# Replacements in a minibinder for AP-4-A phosphorylase

The target is AP-4-A phosphorylase from Lactobacillaceae.

Target sequence: MPQADCIFCHLPQTSIVLENDLAVAFWDIHPVSQGHLLVIPRTHRRYFFDLSEEELLAINRLIQAGKTLIDQQYHPDGYNVGANVGLYGGQTVMHCHLHLIPRYRGDDPNPAGGIRKMLPNGQEFA

Starting binder sequence: SPEESREEREKNRALEDLLRRMGDAARAGDRAAVLRIASQSKYAEEAFKNLIAFQEIAIEIGAASEAGEVRIGPHAPEILQLLLDLYAEFRRQQ

Co-folded model of the target and the binder:
């Protein structure tokens, strides 16, 4: 069921880059890298963990197609793929969205670790 | 060289901003805004080519996919045509 005040439930049709029956892909309006793509379920699901298996497969198909598109156009050197889940996971729009973030040589002088560096101090849990 | 790397990063940032602004205007159907934004940058021709290629690649991906698995956005052909028309107009003004 669409939520009246959810911006992802009301995406302009012109913003959709790729789609299938259960998911849509569109450019992040605040991209962190060239080609930063978002993929969302059409149905309002709050969290990643609320996705059905069919929705997960539909989202993955668009992530794969998005990678092909971005590879051909921008030739990134790597990717980060993931979702922020819940307020304390950093989620700011409460409609589940997966990030496909292209990465380019030189955008981080120390790329090793990737997602593991998201905490400010980068410490291993004791 | 460090100087070449710095210049490349500066160009990339400028091009990224241009692509975002022109792309947003094109998706809104705002032809005048696309041309106005383009006129403000020396990277406009590269931006047009990039935006056009992106739509063409997306259309190609959708055409290669079985129906229902992956489709291009419903307005991709319209956006492509708008960009082609505006690129031709931009070129005439050179």
């Amino acid at each position: 069921m669409p939520q009246a005040d959810c911006i992802f439930c009301h995406l302009p049709q012109t913003s959709i880059v790729l789609e299938n029956d259960l998911a849509v892909a569109f450019w992040d309006i605040h991209p962190v890298s060239q080609g930063h793509l978002l993929v969302i379920p059409r149905t309002h699901r709050r969290y990643f963990f609320d996705l059905s298996e069919e929705e997960l497969l539909a989202i993955n198909r668009l992530i794969q197609a998005g990678k092909t598109l971005i590879d051909q156009q921008y030739h990134p050197d790597g990717y980060n793929v993931g979702a922020n889940v819940g307020l304390y996971g950093g989620q700011t729009v409460m409609h589940c969205h997966l990030h496909l973030i292209p990465r380019y040589r030189g955008d981080d002088p120390n790329p090793a670790g990737g997602i593991r560096k998201m905490l400010p101090n980068g410490q291993e849990f004791a | 060289s460090p100087e070449e790397s710095r210049e490349e990063r500066e160009k990339n940032r400028a091009l990224e901003d241009l692509l975002r602004r022109m792309g947003d205007a094109a998706r809104a159907g705002d032809r005048a805004a696309v041309l106005r934004i383009a006129s403000q940058s020396k990277y406009a021709e590269e931006a047009f080519k990039n935006l056009i290629a992106f739509q063409e690649i997306a259309i190609e991906i959708g055409a290669a996919s079985e129906a229902g698995e992956v489709r291009i956005g419903p307005h991709a052909p319209e956006i492509l045509q708008l960009l082609l028309d505006l690129y031709a107009e931009f070129r005439r003004q050179q």

None of these binders has been made or tested, so every structure and binding effect is a prediction.

## p.Arg71Asn

Binder loop residue Arg71 pairs its backbone with target Glu19, hydrogen-bonds to the Asn20 backbone and forms a salt bridge with Asp21, although it lies near the target's like-charged Arg42. If p.Arg71Asn were made, would predicted binding suffer?

Yes, it would, and the variant cannot be placed reliably. Asparagine is shorter and uncharged, so losing the salt bridge is a plausible cause. The starting design remains the parent, the best design so far, on which each trial builds.

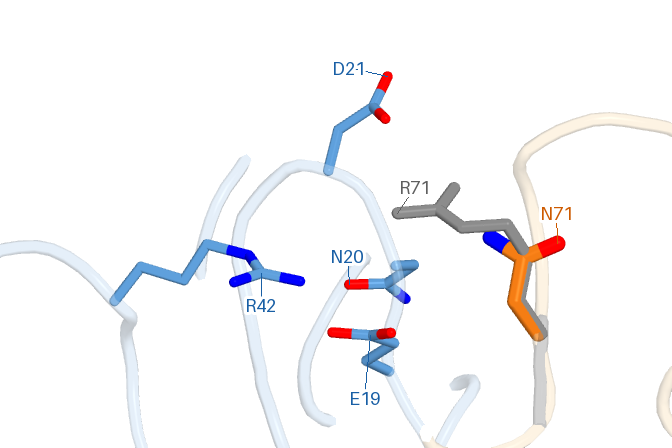
The p.Arg71Asn site, with the old side chain gray, the new one orange, and target Glu19, Asn20, Asp21 and Arg42 blue. In every panel, a dashed line is a polar contact in that particular model; the text follows the consensus of the predictions, so the two can differ.

## p.Glu16Tyr and p.Val70Gln

Glu16, in binder helix 1, rests on target Gln34, while Val70 in the binder loop nestles against target Arg61, Leu62 and Ala65. Could p.Glu16Tyr with p.Val70Gln boost predicted affinity?

No, the pair likely reduces it, and no dependable pose emerges. A polar amide may suit valine's largely nonpolar niche poorly, but either replacement could be responsible.

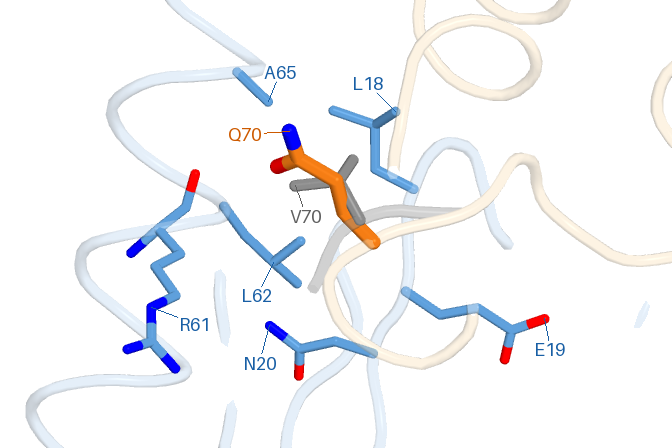
The p.Val70Gln site with target Leu18, Glu19, Asn20, Arg61, Leu62 and Ala65.

## p.His75Leu

Binder loop residue His75 lies against target Gln13 and Thr14. Is it true or false that p.His75Leu weakens predicted binding?

True, and the binder's placement becomes uncertain. Leucine's hydrocarbon side chain may be a poorer partner than histidine's ring for these two polar residues.

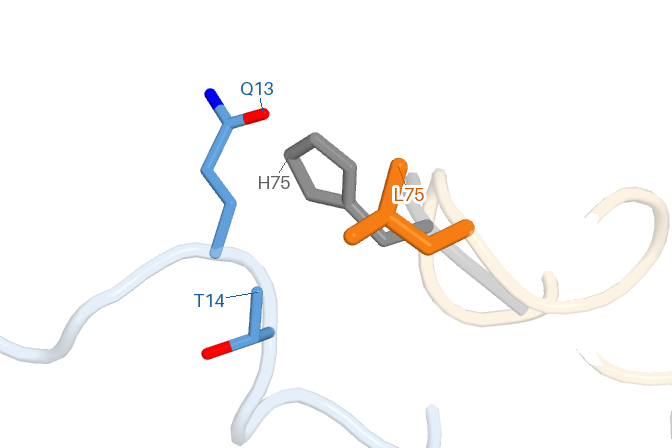
The p.His75Leu site with target Gln13 and Thr14.

## p.Ile57Ser

Ile57, in binder helix 3, contacts target Leu69 and Gln72. Is the p.Ile57Ser variant predicted to bind more strongly or more weakly than the parent?

Neither: it is about on par, so the parent stays. Serine gives up the packing but hydrogen-bonds to target Gln72, which may compensate.

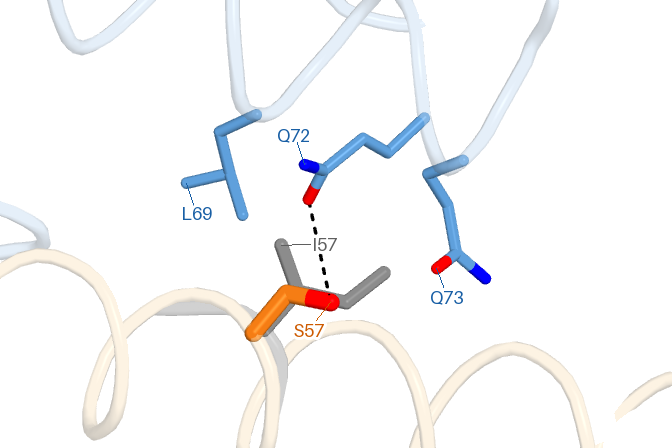
The p.Ile57Ser site with target Leu69, Gln72 and Gln73.

## p.Phe54Glu

Phe54, also in binder helix 3, presses against target Trp27, Leu69 and Gln73. How does p.Phe54Glu compare with the parent in computed affinity?

It far outperforms the parent and takes its place. Glu54 lies against target Trp27, hydrogen-bonds to it and makes a backbone hydrogen bond with Gln73. A carboxylate suits tryptophan's ring NH, though the gain may owe more to removing a bulky ring from a partly polar site.

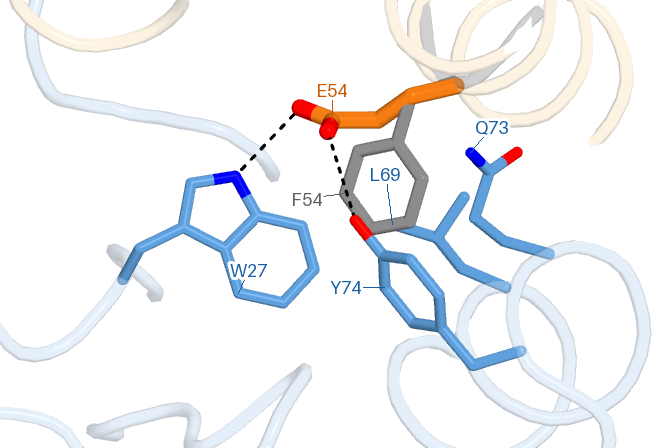
The p.Phe54Glu site with target Trp27, Leu69, Gln73 and Tyr74.

## p.Ile72Leu

Binder loop residue Ile72 only grazes the target strand at Val17, Leu18 and Glu19. Should we keep or toss p.Ile72Leu?

Toss it, as predicted binding worsens. Leucine's contact is just as faint, and binder Pro74 loses its contact with target Gln13. Lacking isoleucine's branch beside the backbone, leucine may hold the loop less firmly.

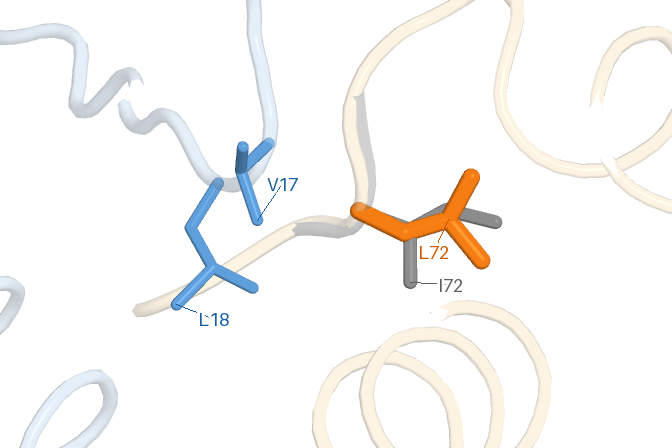
The p.Ile72Leu site with target Val17 and Leu18.

## p.Ala53Lys and p.Glu54Asp

In binder helix 3, Ala53 brushes target Gln73, and Glu54 engages target Trp27 and Gln73. If p.Ala53Lys and p.Glu54Asp were made, would modelled binding suffer?

Yes, it would. Both new residues lean on target Gln73, and Asp54 hydrogen-bonds to target Tyr74 but no longer reaches Trp27. The shorter acid or the added lysine could be the cause, and this trial cannot separate them.

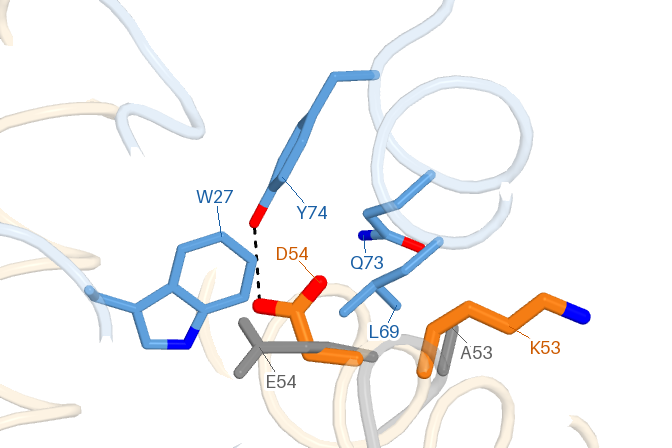
The p.Glu54Asp and p.Ala53Lys sites with target Trp27, Leu69, Gln73 and Tyr74.

## p.Ala53Gly

Binder Ala53 has only that light touch on target Gln73. Could removing its methyl group with p.Ala53Gly boost predicted affinity?

No, it likely stays level, and the parent is retained. Glycine touches Gln73 just as lightly. Binder Glu54 gains contact with target Tyr74 and binder Glu69 forms a salt bridge with target Arg61, while binder Pro74 leaves target Gln13. These shifts may roughly cancel.

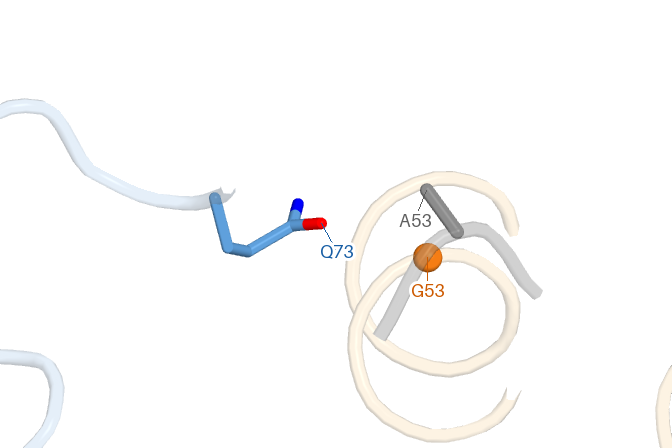
The p.Ala53Gly site with target Gln73.

## p.Ile72Pro

Back in the binder loop, Ile72 skims target Val17, Leu18 and Glu19. Is it true or false that p.Ile72Pro weakens computed binding?

False: it is predicted to bind more strongly and becomes the parent. Proline itself still hardly meets the target. Binder Glu69 gains a salt bridge with target Arg61, while binder Arg20 loses contact with target Pro31 and binder Asn50 loses a hydrogen bond to target Gln73. Proline restricts the backbone, so it may preshape the loop for its neighbours, Arg71 and Gly73, to pair with the target strand.

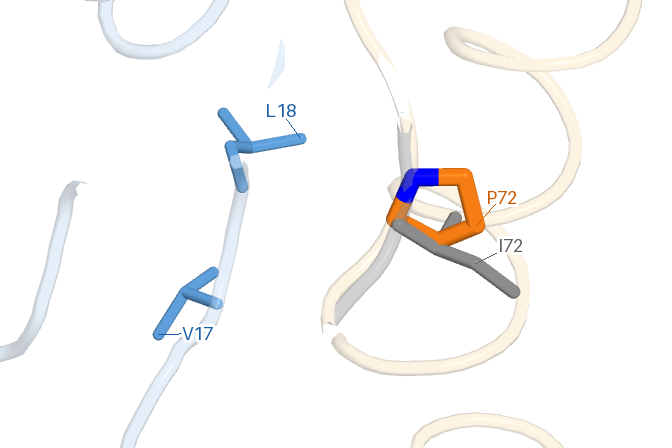
The p.Ile72Pro site with target Val17 and Leu18.

## p.Glu16Thr

Glu16 of binder helix 1 sits against target Gln34. Is the p.Glu16Thr variant expected to be a stronger or weaker binder than the parent?

Neither, so the parent stands. Threonine keeps the contact and adds a hydrogen bond to Gln34, while binder Arg71 loses its bond to the target Asn20 backbone, perhaps offsetting any gain.

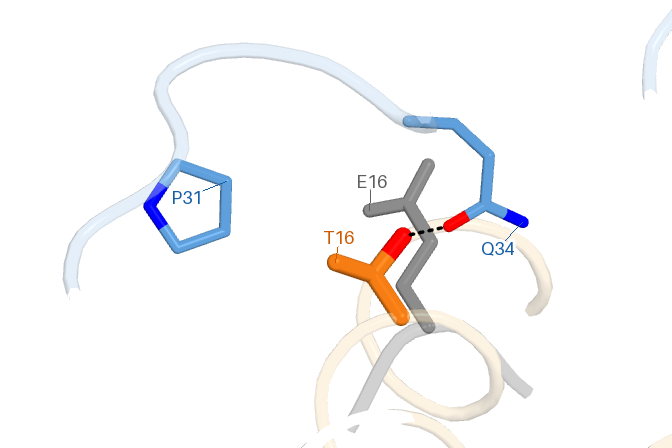
The p.Glu16Thr site with target Pro31 and Gln34.

## p.Glu69Leu

Binder loop residue Glu69 makes a backbone hydrogen bond with target Asn20 and lies along target Arg61 in a salt bridge. How does p.Glu69Leu compare with the parent in predicted affinity?

It matches the parent closely and is not carried forward. Leucine keeps the backbone bond and the packing, which suggests that the salt bridge adds little, as is common for charge pairs exposed to water.

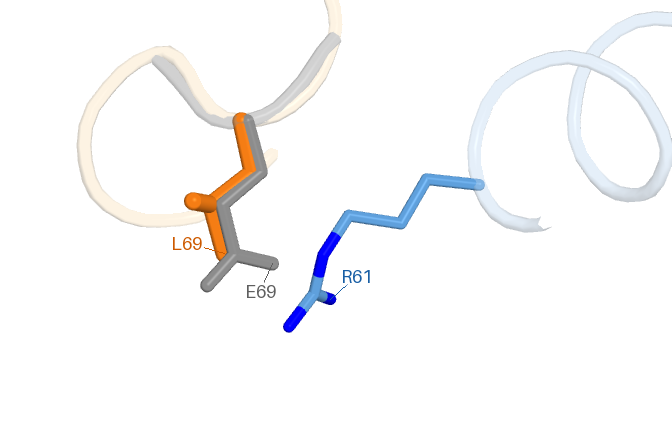
The p.Glu69Leu site with target Arg61.

## p.Glu69Asp and p.Val70Ile

Binder Glu69 meets target Asn20 and Arg61, and its neighbour Val70 fits against target Arg61, Leu62 and Ala65. Should we keep or toss p.Glu69Asp with p.Val70Ile?

Either would do: predicted binding barely changes, and the parent stays. Aspartate retains the salt bridge but loses the backbone bond, while isoleucine covers the same residues as valine. Both are conservative replacements, which probably explains the tolerance.

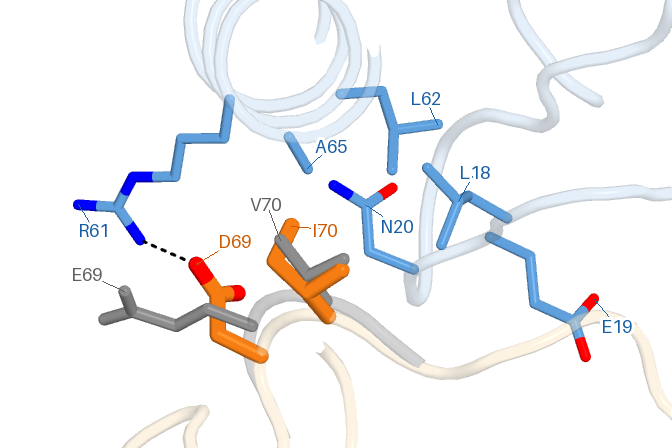
The p.Val70Ile and p.Glu69Asp sites with target Leu18, Glu19, Asn20, Arg61, Leu62 and Ala65.

## p.Ile79His

Ile79, in binder helix 4, scarcely reaches target Thr14. If p.Ile79His were made, would predicted binding suffer?

Yes, severely, and no reliable pose remains. So slight a contact does not explain the loss. Isoleucine may support the binder's own fold in a way that polar histidine cannot.

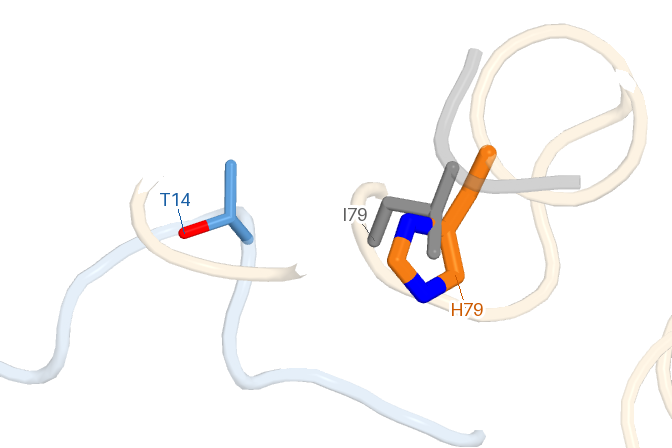
The p.Ile79His variant laid onto the parent's pose, with target Thr14.

## p.Glu16Gln and p.Leu51Pro

Binder Glu16 rests on target Gln34, while Leu51 in binder helix 3 just brushes target Gln73. Could p.Glu16Gln with p.Leu51Pro boost modelled affinity?

No, it likely falls sharply. The pose shifts, Gln16 meets target Tyr88 through packing and a backbone hydrogen bond, and Pro51 has no consistent target contact. Binder Glu54 loses target Trp27, and binder Glu69 loses its salt bridge. Proline within a helix is the natural suspect, since it breaks backbone hydrogen bonding, but its effect is not isolated.

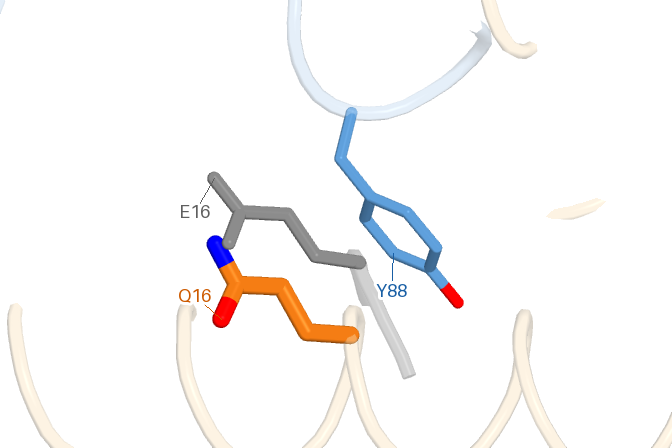
The p.Glu16Gln site with target Tyr88, the old binder laid onto the new pose.

## p.Arg71Pro

Binder Arg71 still pairs with the backbone of target Glu19 and engages Asn20 and Asp21. Is it true or false that p.Arg71Pro weakens predicted binding?

True, by a wide margin, and the variant has no trustworthy pose. Proline lacks both the positive charge and a backbone NH, so it probably sacrifices strand pairing along with the salt bridge.

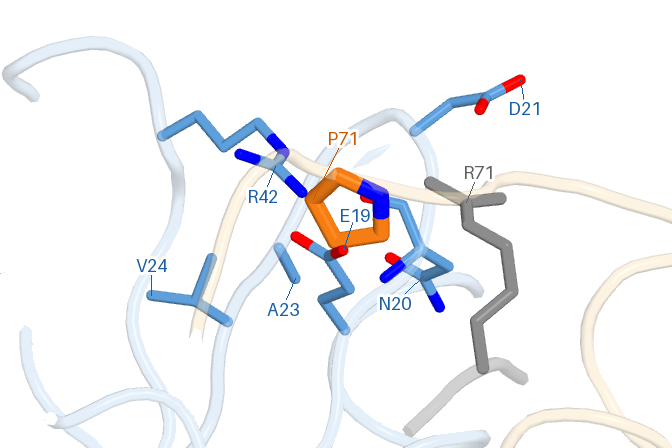
The p.Arg71Pro variant laid onto the parent's pose, with target Glu19, Asn20, Asp21, Ala23, Val24 and Arg42.

## p.Glu54Val

Binder Glu54 lies against target Trp27 and hydrogen-bonds to it. Is the p.Glu54Val variant predicted to be a stronger or weaker binder than the parent?

Neither: it is about level, and glutamate stays. Valine contacts target Gln73 instead, while binder Asn50 trades its backbone bond with Gln73 for packing there and hydrogen bonds to target Gln73 and Tyr74. The Trp27 bond thus seems replaceable, and shedding phenylalanine's bulk may be what matters most here.

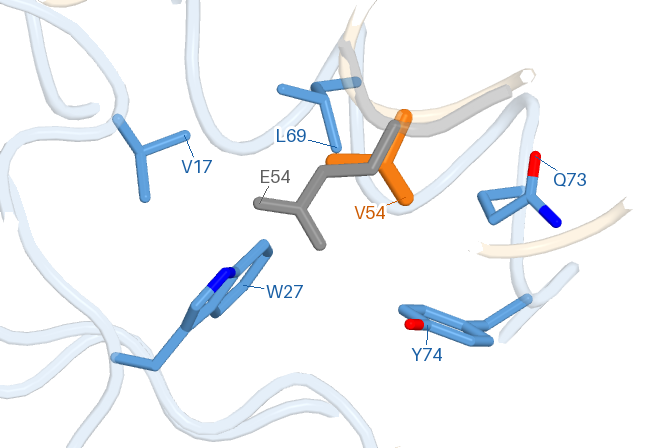
The p.Glu54Val site with target Val17, Trp27, Leu69, Gln73 and Tyr74.

## p.Leu19Lys and p.Glu69Pro

Leu19, in binder helix 1, grazes target Gln34 and Tyr74, and binder Glu69 engages target Asn20 and Arg61. How does p.Leu19Lys with p.Glu69Pro compare with the parent in computed affinity?

It falls far short. Lys19 hydrogen-bonds to target Tyr74, and Pro69 keeps glutamate's contacts except the salt bridge. Binder Arg27 loses its backbone bond with target Thr14, and binder Pro74 leaves target Gln13. A partly buried lysine or a loop strained by proline could each be to blame.

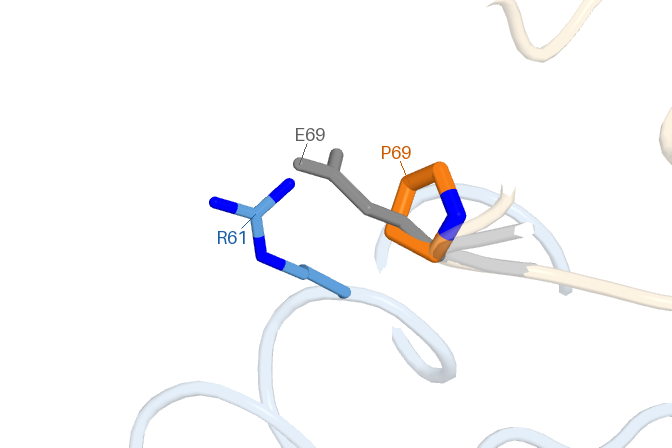
The p.Glu69Pro site with target Arg61.

## p.Glu16Thr and p.Ala53Gly

Binder Glu16 contacts target Gln34, while binder Ala53 now has no stable target partner. Should we keep or toss p.Glu16Thr with p.Ala53Gly?

Keep the pair: predicted binding improves, making this the parent. Thr16 settles on target Pro31, and Gly53 brushes target Gln73. Binder Leu19 and Arg20 gain packing against target Gln34 and Ile29, respectively, and binder Asn50 swaps a backbone bond with target Gln73 for a side-chain one.

Neither replacement helps in its solo trial, although glycine's trial uses a parent without Pro72. Together, the smaller residues may let helices 1 and 3 seat more closely.

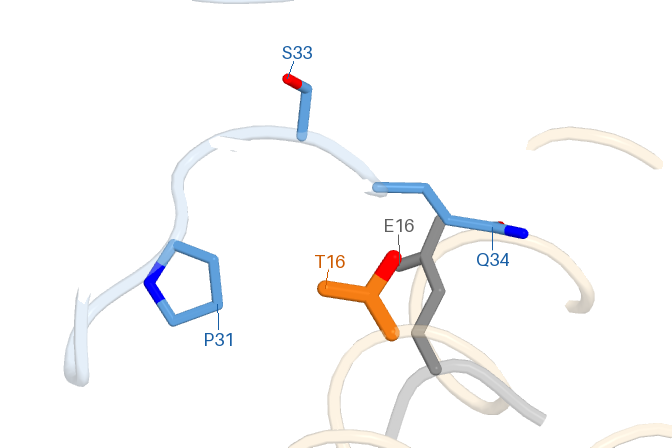
The p.Glu16Thr site with target Pro31, Ser33 and Gln34.

## p.Leu19Val

Binder Leu19 now rests against target Gln34 and Tyr74. If p.Leu19Val were made, would predicted binding suffer?

No, it would hold steady, and the parent is retained. The shorter valine keeps target Gln34 but loses Tyr74, while binder Thr16 gains contact with Gln34, possibly making up the difference.

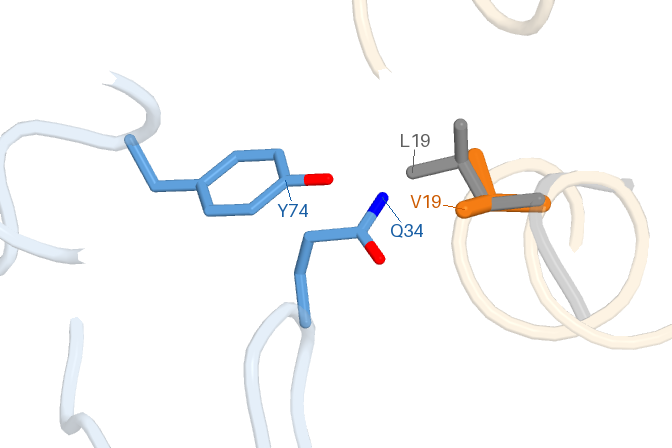
The p.Leu19Val site with target Gln34 and Tyr74.

## What the target wants from a binder

The best design carries p.Glu16Thr, p.Ala53Gly, p.Phe54Glu and p.Ile72Pro. It is predicted to bind far better than the start, with a confidently modelled interface.

Final sequence: SPEESREEREKNRALTDLLRRMGDAARAGDRAAVLRIASQSKYAEEAFKNLIGEQEIAIEIGAASEAGEVRPGPHAPEILQLLLDLYAEFRRQQ

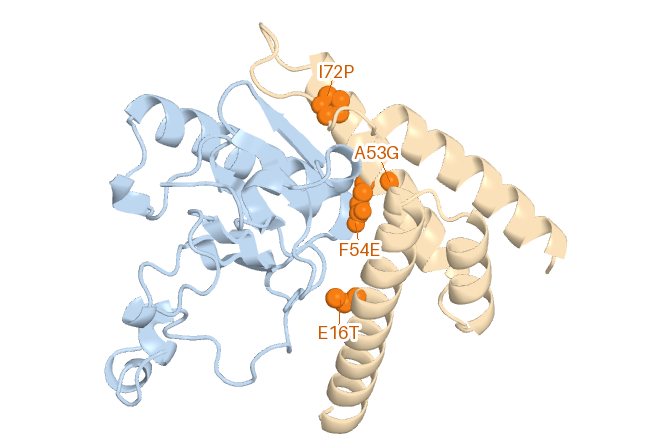
The whole final complex, with the target pale blue, the binder pale orange and side chains that differ from the start as orange spheres.

The predictions favor a binder loop that pairs with the target strand, through the backbones of Arg71 and Gly73 at target Glu19 and Val17. In that loop they favor arginine at 71 to reach target Asp21, proline at 72, histidine over leucine at 75, and valine or isoleucine at 70 against target Leu62 and Ala65. Binder position 69 does not need a charge.

On binder helix 3, they favor glutamate or valine over phenylalanine at 54, near target Trp27 and Tyr74. Binder Ile57 and Ile61 cover target Leu69, though serine also serves at 57 and position 61 is untested. Threonine at binder position 16 with glycine at 53 is favored as a pair, and leucine or valine suits 19.

The predictions argue against asparagine or proline at binder position 71, leucine at 72, and histidine at 79, even though the last two positions hardly meet the target. Proline at 51 or 69, lysine at 19 or 53, aspartate at 54, glutamine at 70, and tyrosine or glutamine at 16 also deserve caution, although each appears only in a paired trial.